A leucine sits on a strand of the bacterial SsrA-binding protein, its greasy side chain flanked by a histidine and a glutamate, with the lysines of a helix and a loop nearby. This protein is our target, and the binder is a nanobody.

Target sequence: MKILNKKARFEYHILETLEAGVVLSGAEVKSVRAGRVDLSESFIRVQNGELYLKNAYIYPYLGAREDYDPKKDRKLLVHKKQLNSLIGKTSKAGVTLIPLCFYTTRNLIKVEVAVAASKKKFDKRRAIKARDEQRRIEQELRGR

Starting nanobody: EVQLVESGGGLVQAGGSLRLSCVASGITFDMDIVAWYRQPPGNERDWVATIMGDDLSYADSVKGRFTVSRDNAKNTLYLQMNSLEPEDTATYYCWDLDDDIWGQGTLVTVSS

Here is the predicted structure of the unmutated complex.
Amino acid sequence: MKILNKKARFEYHILETLEAGVVLSGAEVKSVRAGRVDLSESFIRVQNGELYLKNAYIYPYLGAREDYDPKKDRKLLVHKKQLNSLIGKTSKAGVTLIPLCFYTTRNLIKVEVAVAASKKKFDKRRAIKARDEQRRIEQELRGR
Amino acid sequence: EVQLVESGGGLVQAGGSLRLSCVASGITFDMDIVAWYRQPPGNERDWVATIMGDDLSYADSVKGRFTVSRDNAKNTLYLQMNSLEPEDTATYYCWDLDDDIWGQGTLVTVSS
Repeated sequence: MKILNKKARFEYHILETLEAGVVLSGAEVKSVRAGRVDLSESFIRVQNGELYLKNAYIYPYLGAREDYDPKKDRKLLVHKKQLNSLIGKTSKAGVTLIPLCFYTTRNLIKVEVAVAASKKKFDKRRAIKARDEQRRIEQELRGR
Repeated sequence: EVQLVESGGGLVQAGGSLRLSCVASGITFDMDIVAWYRQPPGNERDWVATIMGDDLSYADSVKGRFTVSRDNAKNTLYLQMNSLEPEDTATYYCWDLDDDIWGQGTLVTVSS
């Protein structure tokens, strides 16, 4: 079973891939195994020293609780050494984390995580311009 | 002007080896992130390998067979390809993150 993030290759250059575990409820596991997932708006962030899959839509399975949020954050599981490496790599402007797919290995659901660079030239230019403007402001303040 | 030029492609029998080169002008490869991609005939461009600072990363399909390196003094990125398979047939491109540019590519054909 493999559920692709169909937008990933259109929007990003892949720089590295790694396998991550994902924390899912039993109902979410059933939905994922049934292919009822949309990853097209999803991304990955480091928050409070942990890795989270954000904006992934996992459709509710039959009997799901009424308070189920199909877009809730889900914790990703990587080794501590991998997490530290990802933090360092994503500090470079234009480098981010995205999910490439959900897949199964040895009956467990895993996420393929990519270190990636955005293809969108406009977004890259805006980030570079903002960083350059911030450095110019800092230099001006120091020179006073 | 910023340019990347790939070379070293050619026809090789399965099991053979090739070394690809990518020479940069107008930029330097001492920036942190450079990479190789390949585009098989009629298919999308696939990631092959990345140098990110001192870290080397490889796609699973080439791990153990391909080695990426760079020589900053020559401003050149290399891809050593060993144990080539017909599935490795593709146009190979180098790429630089900061300039977001590609070379023209070099064709590798692996005959069975």

Residues are numbered sequentially along each chain, not by an antibody scheme. Every structure and binding verdict here comes from computation, and none from measurement. Each trial makes one replacement in the baseline, the best design so far.

## Trial 1: Ser57

Problem: True or false: tyrosine in place of the binder's Ser57 would boost predicted affinity for the target.

Solution: False; predicted affinity falls sharply. Ser57, in the CDR2 loop, lies against the target's Glu16 and hydrogen-bonds to it. With tyrosine, no reliable binding arrangement emerges. Both side chains carry a hydroxyl, but the ring may be too bulky for this spot.

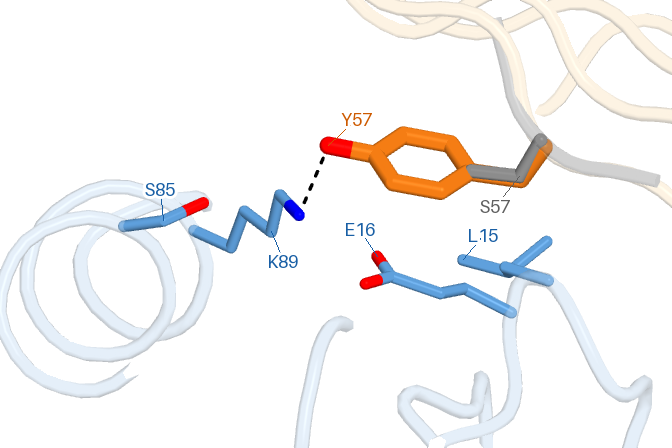
Tyrosine in place of Ser57 near target Leu15, Glu16 and Lys89, with the old side chain gray, the new one orange and target residues blue. The close-ups each come from a single predicted structure, whose polar contacts are dashed; the discussion ignores those that don't recur across predictions.

## Trial 2: Met52

Problem: True or false: isoleucine in place of the binder's Met52 strengthens predicted binding.

Solution: False; predicted binding gets weaker. Met52, also in CDR2, rests on target Leu15 and Lys89. Isoleucine keeps Lys89 and picks up Lys92, but loses Leu15, and the binder shifts. A shorter, branched side chain may be unable to span the same surface.

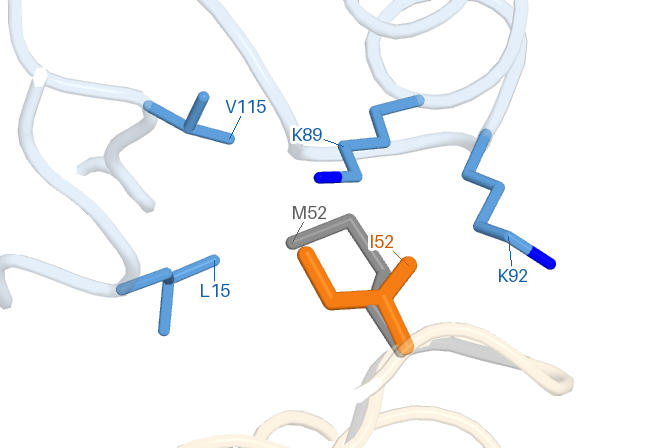
Isoleucine in place of Met52 near target Leu15, Lys89 and Lys92, with the old binder laid onto the new pose.

## Trial 3: Asp55

Problem: Is the variant with valine in place of the binder's Asp55 expected to keep, gain or lose binding?

Solution: It is likely to lose a great deal. Asp55, in CDR2, nestles against target Lys89 and forms a salt bridge, a pairing of opposite charges. Neutral valine only grazes that lysine. A new hydrogen bond from the backbone of binder Asp99 to target Arg126 apparently cannot compensate.

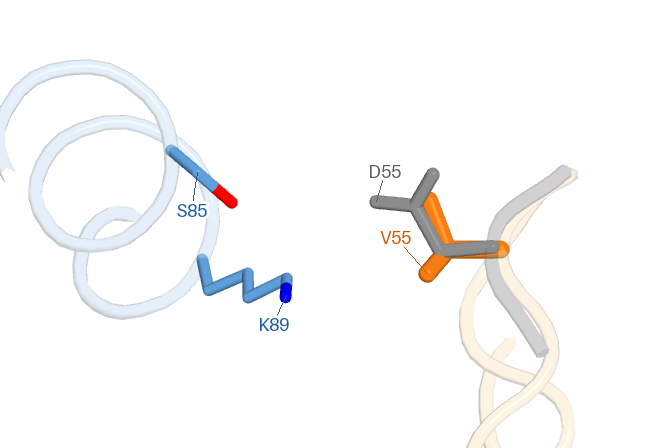
Valine in place of Asp55, beside target Ser85 and Lys89.

## Trial 4: Asp98

Problem: Glutamate in place of the binder's Asp98: keep or toss, for predicted binding?

Solution: Keep; predicted binding improves. Asp98, in CDR3, forms a salt bridge with target Lys92. Glutamate, one carbon longer, gives that up and merely brushes target Lys120, while binder Met52 gains contact with Lys92. These contacts do not readily explain the gain. Glu98 joins the baseline.

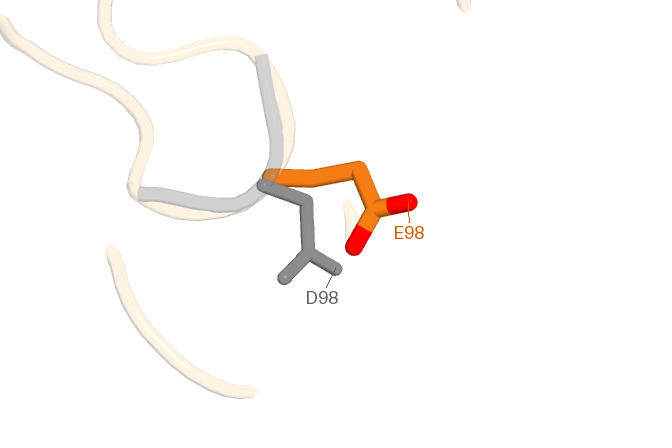
Glutamate in place of Asp98, with the old binder laid onto the new pose and no target residue close enough to draw.

## Trial 5: Met52

Problem: Does leucine in place of the binder's Met52 reduce predicted affinity?

Solution: Yes, it reduces predicted affinity. Met52 now touches target Leu15, Lys89 and Lys92. Leucine holds the lysines but lets go of Leu15, although binder Trp47 gains a hydrogen bond to that residue's backbone. Isoleucine loses the same contact, suggesting that being nonpolar is not enough without the reach.

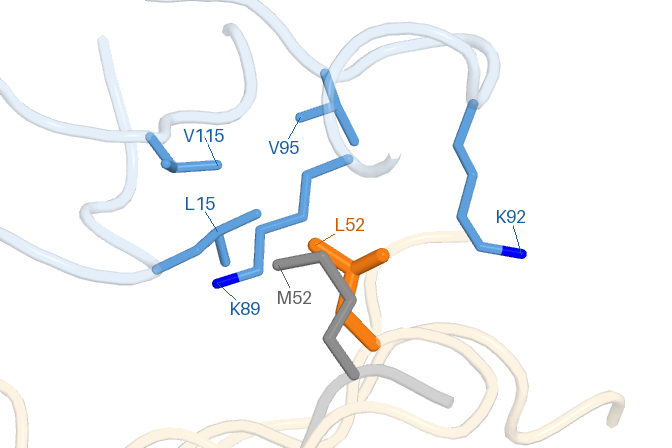
Leucine in place of Met52, among target Leu15, Lys89 and Lys92.

## Trial 6: Asp100

Problem: True or false: leucine in place of the binder's Asp100 would boost predicted affinity.

Solution: False; predicted affinity drops steeply. Asp100, in CDR3, hydrogen-bonds to target His13 and to the backbone of target Lys120, against which it also rests. Leucine's side chain cannot form hydrogen bonds, and it lies against target Arg126 instead. Binder Leu97 gains contact with target Phe122, but the lost polar links probably matter more.

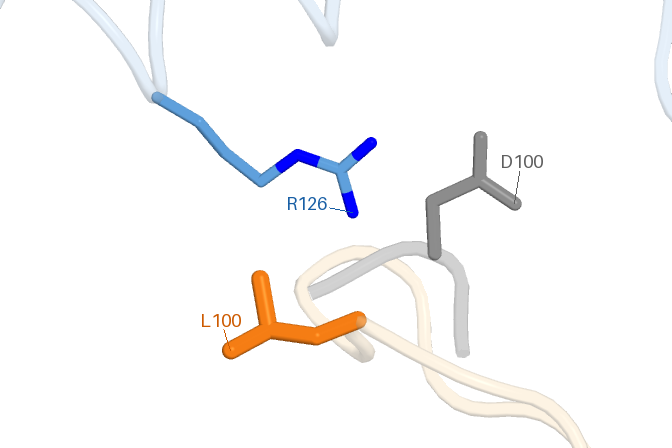
Leucine in place of Asp100 near target Arg126, with the old binder laid onto the new pose.

## Trial 7: Met52

Problem: True or false: phenylalanine in place of the binder's Met52 strengthens predicted binding.

Solution: True; predicted binding improves. The ring keeps methionine's contacts with target Leu15, Lys89 and Lys92 and extends to Val95, although binder Ile33, in CDR1, loses touch with Leu15. Lysines have long hydrocarbon stems beneath their charges, so this patch is greasier than it sounds, and a broad ring plausibly covers it better. Phe52 joins Glu98 in the baseline.

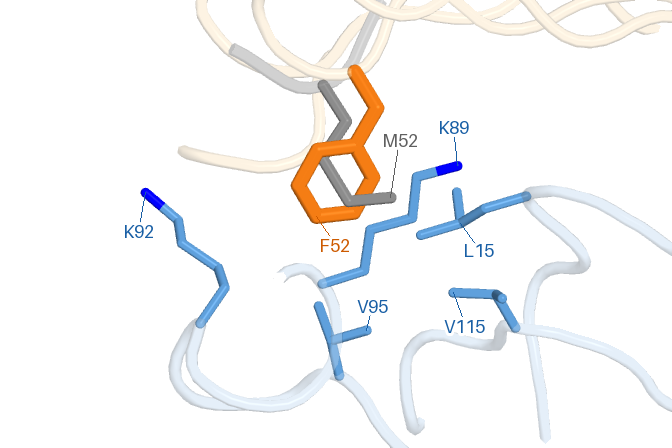
Phenylalanine in place of Met52, among target Leu15, Lys89, Lys92 and Val95.

## Trial 8: Asp100

Problem: With Phe52 present, is leucine in place of the binder's Asp100 expected to keep, gain or lose binding?

Solution: It is likely to lose heavily. In this baseline, Asp100 hydrogen-bonds to target His13 and leans on Phe122. Leucine touches target Phe122 and Arg125, its backbone bonds to Arg126, and binder Ile33 regains target Leu15. Both leucine trials sacrifice the bond to His13, which points to that link as an important one.

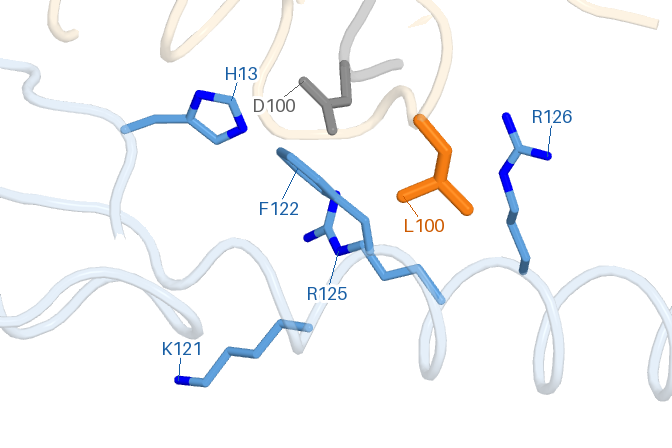
Leucine in place of Asp100, near target His13, Phe122, Arg125 and Arg126.

## Trial 9: Phe52

Problem: Asparagine in place of the binder's Phe52: keep or toss, for predicted binding?

Solution: Toss; predicted binding worsens greatly. The ring's contacts with target Leu15, Lys89, Lys92 and Val95 give way to a complex too uncertain to interpret. A small polar amide is presumably poor cover for a nonpolar patch.

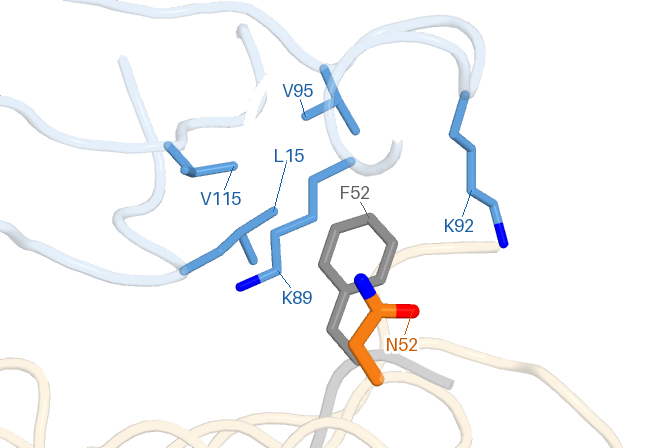
Asparagine in place of Phe52, with target Leu15, Lys89, Lys92 and Val95.

## Trial 10: Phe52

Problem: Does arginine in place of the binder's Phe52 reduce predicted affinity?

Solution: Yes, predicted affinity falls by a wide margin. The variant has no trustworthy placement on the target. Arginine has length, but it would bring a positive charge to where the ring meets target Lys89 and Lys92, and repulsion is a reasonable suspect.

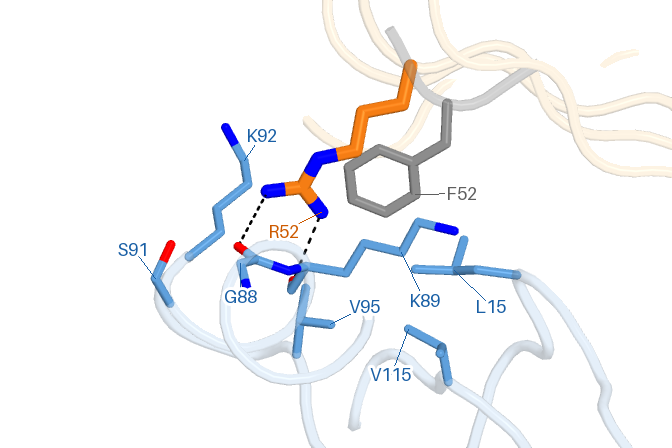
Arginine in place of Phe52, with target Leu15, Lys89, Lys92 and Val95.

## Trial 11: Leu97

Problem: True or false: glutamate in place of the binder's Leu97 would boost predicted affinity.

Solution: False; predicted affinity goes down. Leu97, in CDR3, rests against target Lys92. Glutamate leaves it to touch target Lys121 and Phe122 and form salt bridges with Lys121 and Arg125. That looks attractive, but exposed charge pairs compete with water and may be worth less than the nonpolar contact surrendered.

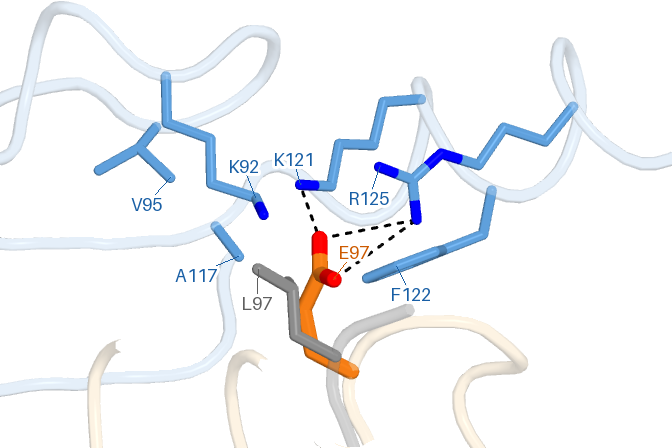
Glutamate in place of Leu97, near target Lys92, Lys121, Phe122 and Arg125.

## Trial 12: Leu97

Problem: True or false: phenylalanine in place of the binder's Leu97 strengthens predicted binding.

Solution: False; predicted binding is essentially unchanged. The ring retains target Lys92 and adds Gly94, Val95, Ala117 and Phe122, while binder Asp46 gains a salt bridge to target Arg9. The contacts do not explain why this brings no benefit. Either nonpolar residue seems acceptable, and the baseline retains Leu97.

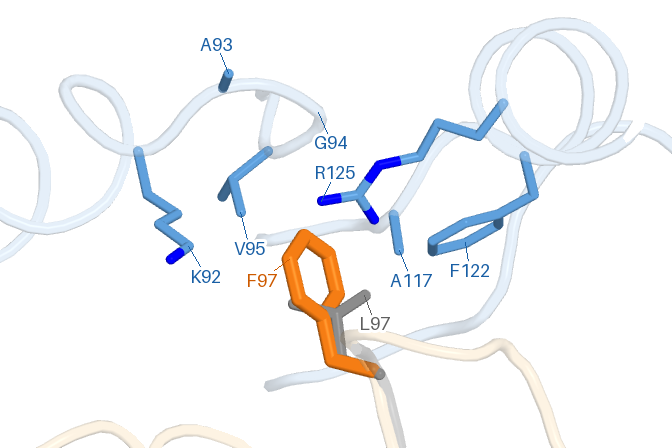
Phenylalanine in place of Leu97, among target Lys92, Gly94, Val95, Ala117 and Phe122.

## Trial 13: Phe52

Problem: Is the variant with glutamine in place of the binder's Phe52 expected to keep, gain or lose binding?

Solution: It is likely to lose substantially. Glutamine touches target Lys89 and hydrogen-bonds to its backbone, but abandons Leu15, Lys92 and Val95. Binder Ile33 and Trp47 make new contacts with target Leu15, while the backbone of binder Glu98 loses a hydrogen bond the baseline makes to target Arg125. Glutamine is about as long as methionine, so its polarity is the likelier trouble.

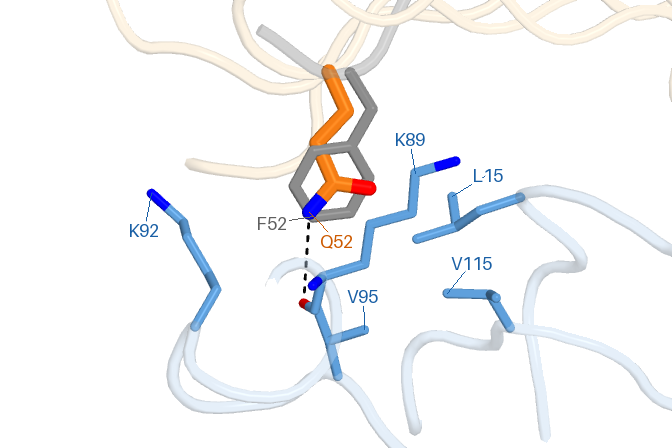
Glutamine in place of Phe52, near target Leu15, Lys89, Lys92 and Val95.

## Trial 14: Trp95

Problem: Phenylalanine in place of the binder's Trp95: keep or toss, for predicted binding?

Solution: Either; predicted binding is about the same. Trp95, in CDR3, covers target His13 and Leu15, and the smaller ring reaches only His13. The bond from binder Glu98's backbone to target Arg125 also goes. However, binder Ile33 and Trp47 gain contacts with target Leu15, and binder Leu97 meets target Ala117, which may offset the losses. The baseline retains Trp95.

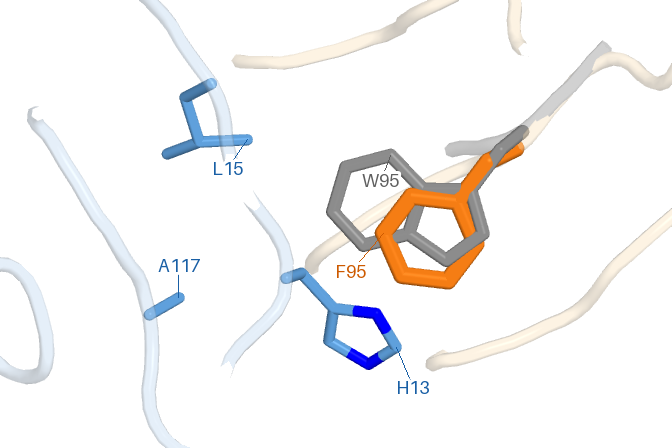
Phenylalanine in place of Trp95, near target His13, Leu15 and Ala117.

## Trial 15: Asp55

Problem: Does isoleucine in place of the binder's Asp55 reduce predicted affinity?

Solution: Yes, predicted affinity is far lower. The salt bridge to target Lys89 disappears, leaving only a glancing contact. Binder Ser57 gains a hydrogen bond to that lysine, binder Trp47 gains one to the target's Leu15 backbone, and binder Phe52 trades target Val95 for Val115. Together with the valine result, this suggests that the negative charge is what counts.

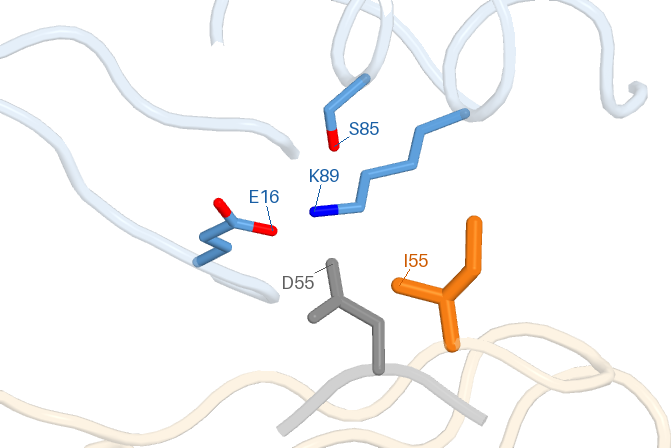
Isoleucine in place of Asp55, near target Glu16, Ser85 and Lys89.

## Trial 16: Thr50

Problem: True or false: valine in place of the binder's Thr50 would boost predicted affinity.

Solution: False; predicted affinity plunges. Thr50, in CDR2, sits against target Leu15 and hydrogen-bonds to its backbone. Valine has nearly the same shape with a methyl for the hydroxyl, so it loses the bond and scarcely meets Leu15. Binder Asp100 settles against target His13, but binder Trp47, Asp55 and Glu98 each lose a contact. The hydroxyl probably helps hold the wider interface in register.

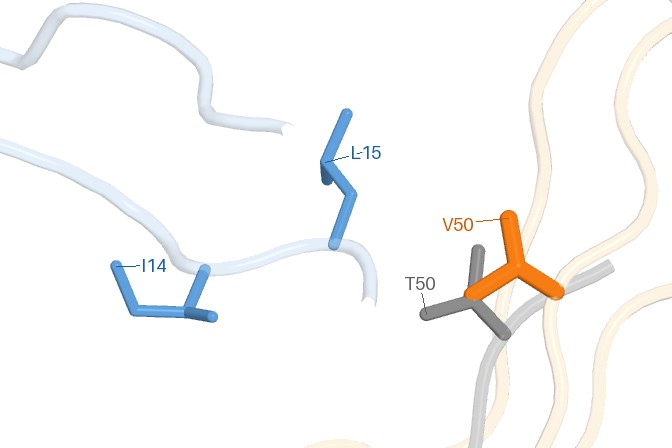
Valine in place of Thr50, beside target Ile14 and Leu15.

## Trial 17: Thr50

Problem: True or false: methionine in place of the binder's Thr50 strengthens predicted binding.

Solution: False; predicted binding gets much weaker. No dependable complex emerges. Like valine, methionine lacks the hydroxyl that bonds to the backbone of target Leu15, and its extra length may also crowd the strand.

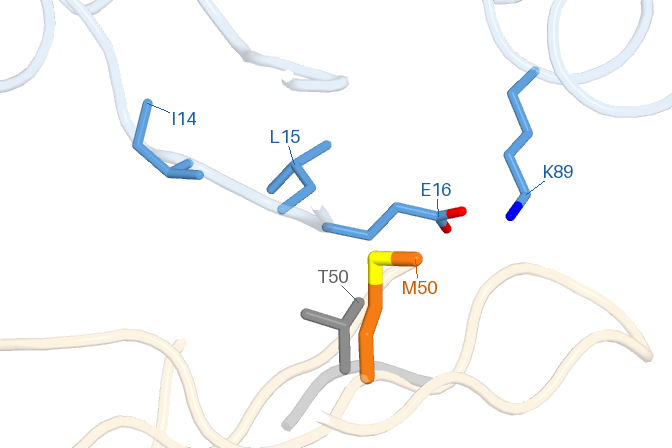
Methionine in place of Thr50, with target Ile14, Leu15, Glu16 and Lys89.

## Trial 18: Phe52

Problem: Is the variant with valine in place of the binder's Phe52 expected to keep, gain or lose binding?

Solution: It is likely to lose a great deal. Its position on the target is too uncertain for contacts to be read. Valine is nonpolar, but probably much too short to stretch from target Leu15 and Val95 to the lysines, as the ring does.

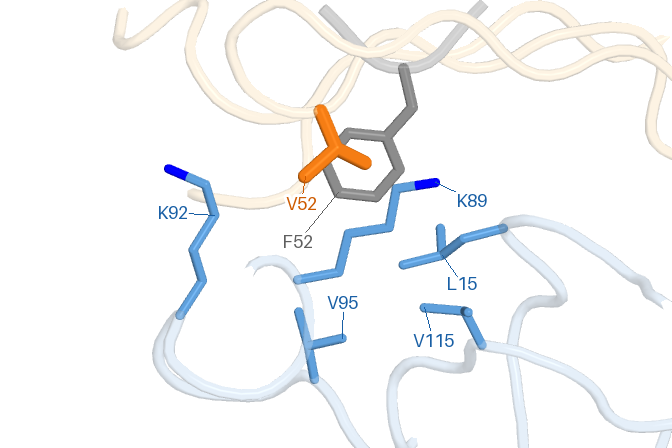
Valine in place of Phe52, with target Leu15, Lys89, Lys92 and Val95.

## What the target wants

The best design carries glutamate in place of Asp98 and phenylalanine in place of Met52. Its predicted binding is far better than the starting nanobody's, with moderate confidence in the modelled interface.

Final nanobody: EVQLVESGGGLVQAGGSLRLSCVASGITFDMDIVAWYRQPPGNERDWVATIFGDDLSYADSVKGRFTVSRDNAKNTLYLQMNSLEPEDTATYYCWDLEDDIWGQGTLVTVSS

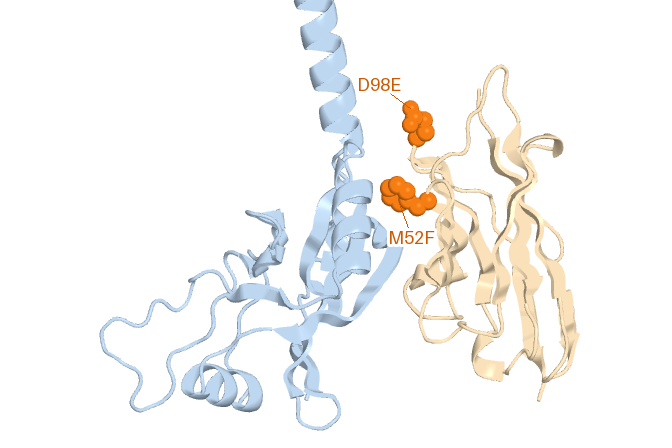
The whole final complex, with the target pale blue, the binder pale orange and the side chains that differ from the start as orange spheres.

Along the target strand from His13 to Thr17, the predictions favor well-placed hydrogen bonds: binder Thr50 to the Leu15 backbone, compact Ser57 to Glu16, and Asp100 to His13. The binder's framework residues Tyr37, Trp47 and Trp102 also meet this strand, though no trial replaces them.

Over target Leu15, Val95 and the stems of Lys89 and Lys92, the predictions favor a large nonpolar side chain at binder position 52, with phenylalanine the best tried. Binder position 95 accepts tryptophan or phenylalanine, and position 97 accepts leucine or phenylalanine. Negative charge is favored at binder position 55, facing target Lys89. At position 98, glutamate is preferred to aspartate, and in the final model it forms a salt bridge with target Arg125.

The predictions argue against short, branched, polar or positive side chains at binder position 52, nonpolar replacements at 50, 55 and 100, a bulky ring at 57, and glutamate at 97. On this target, keeping the right contacts appears to matter more than adding new ones.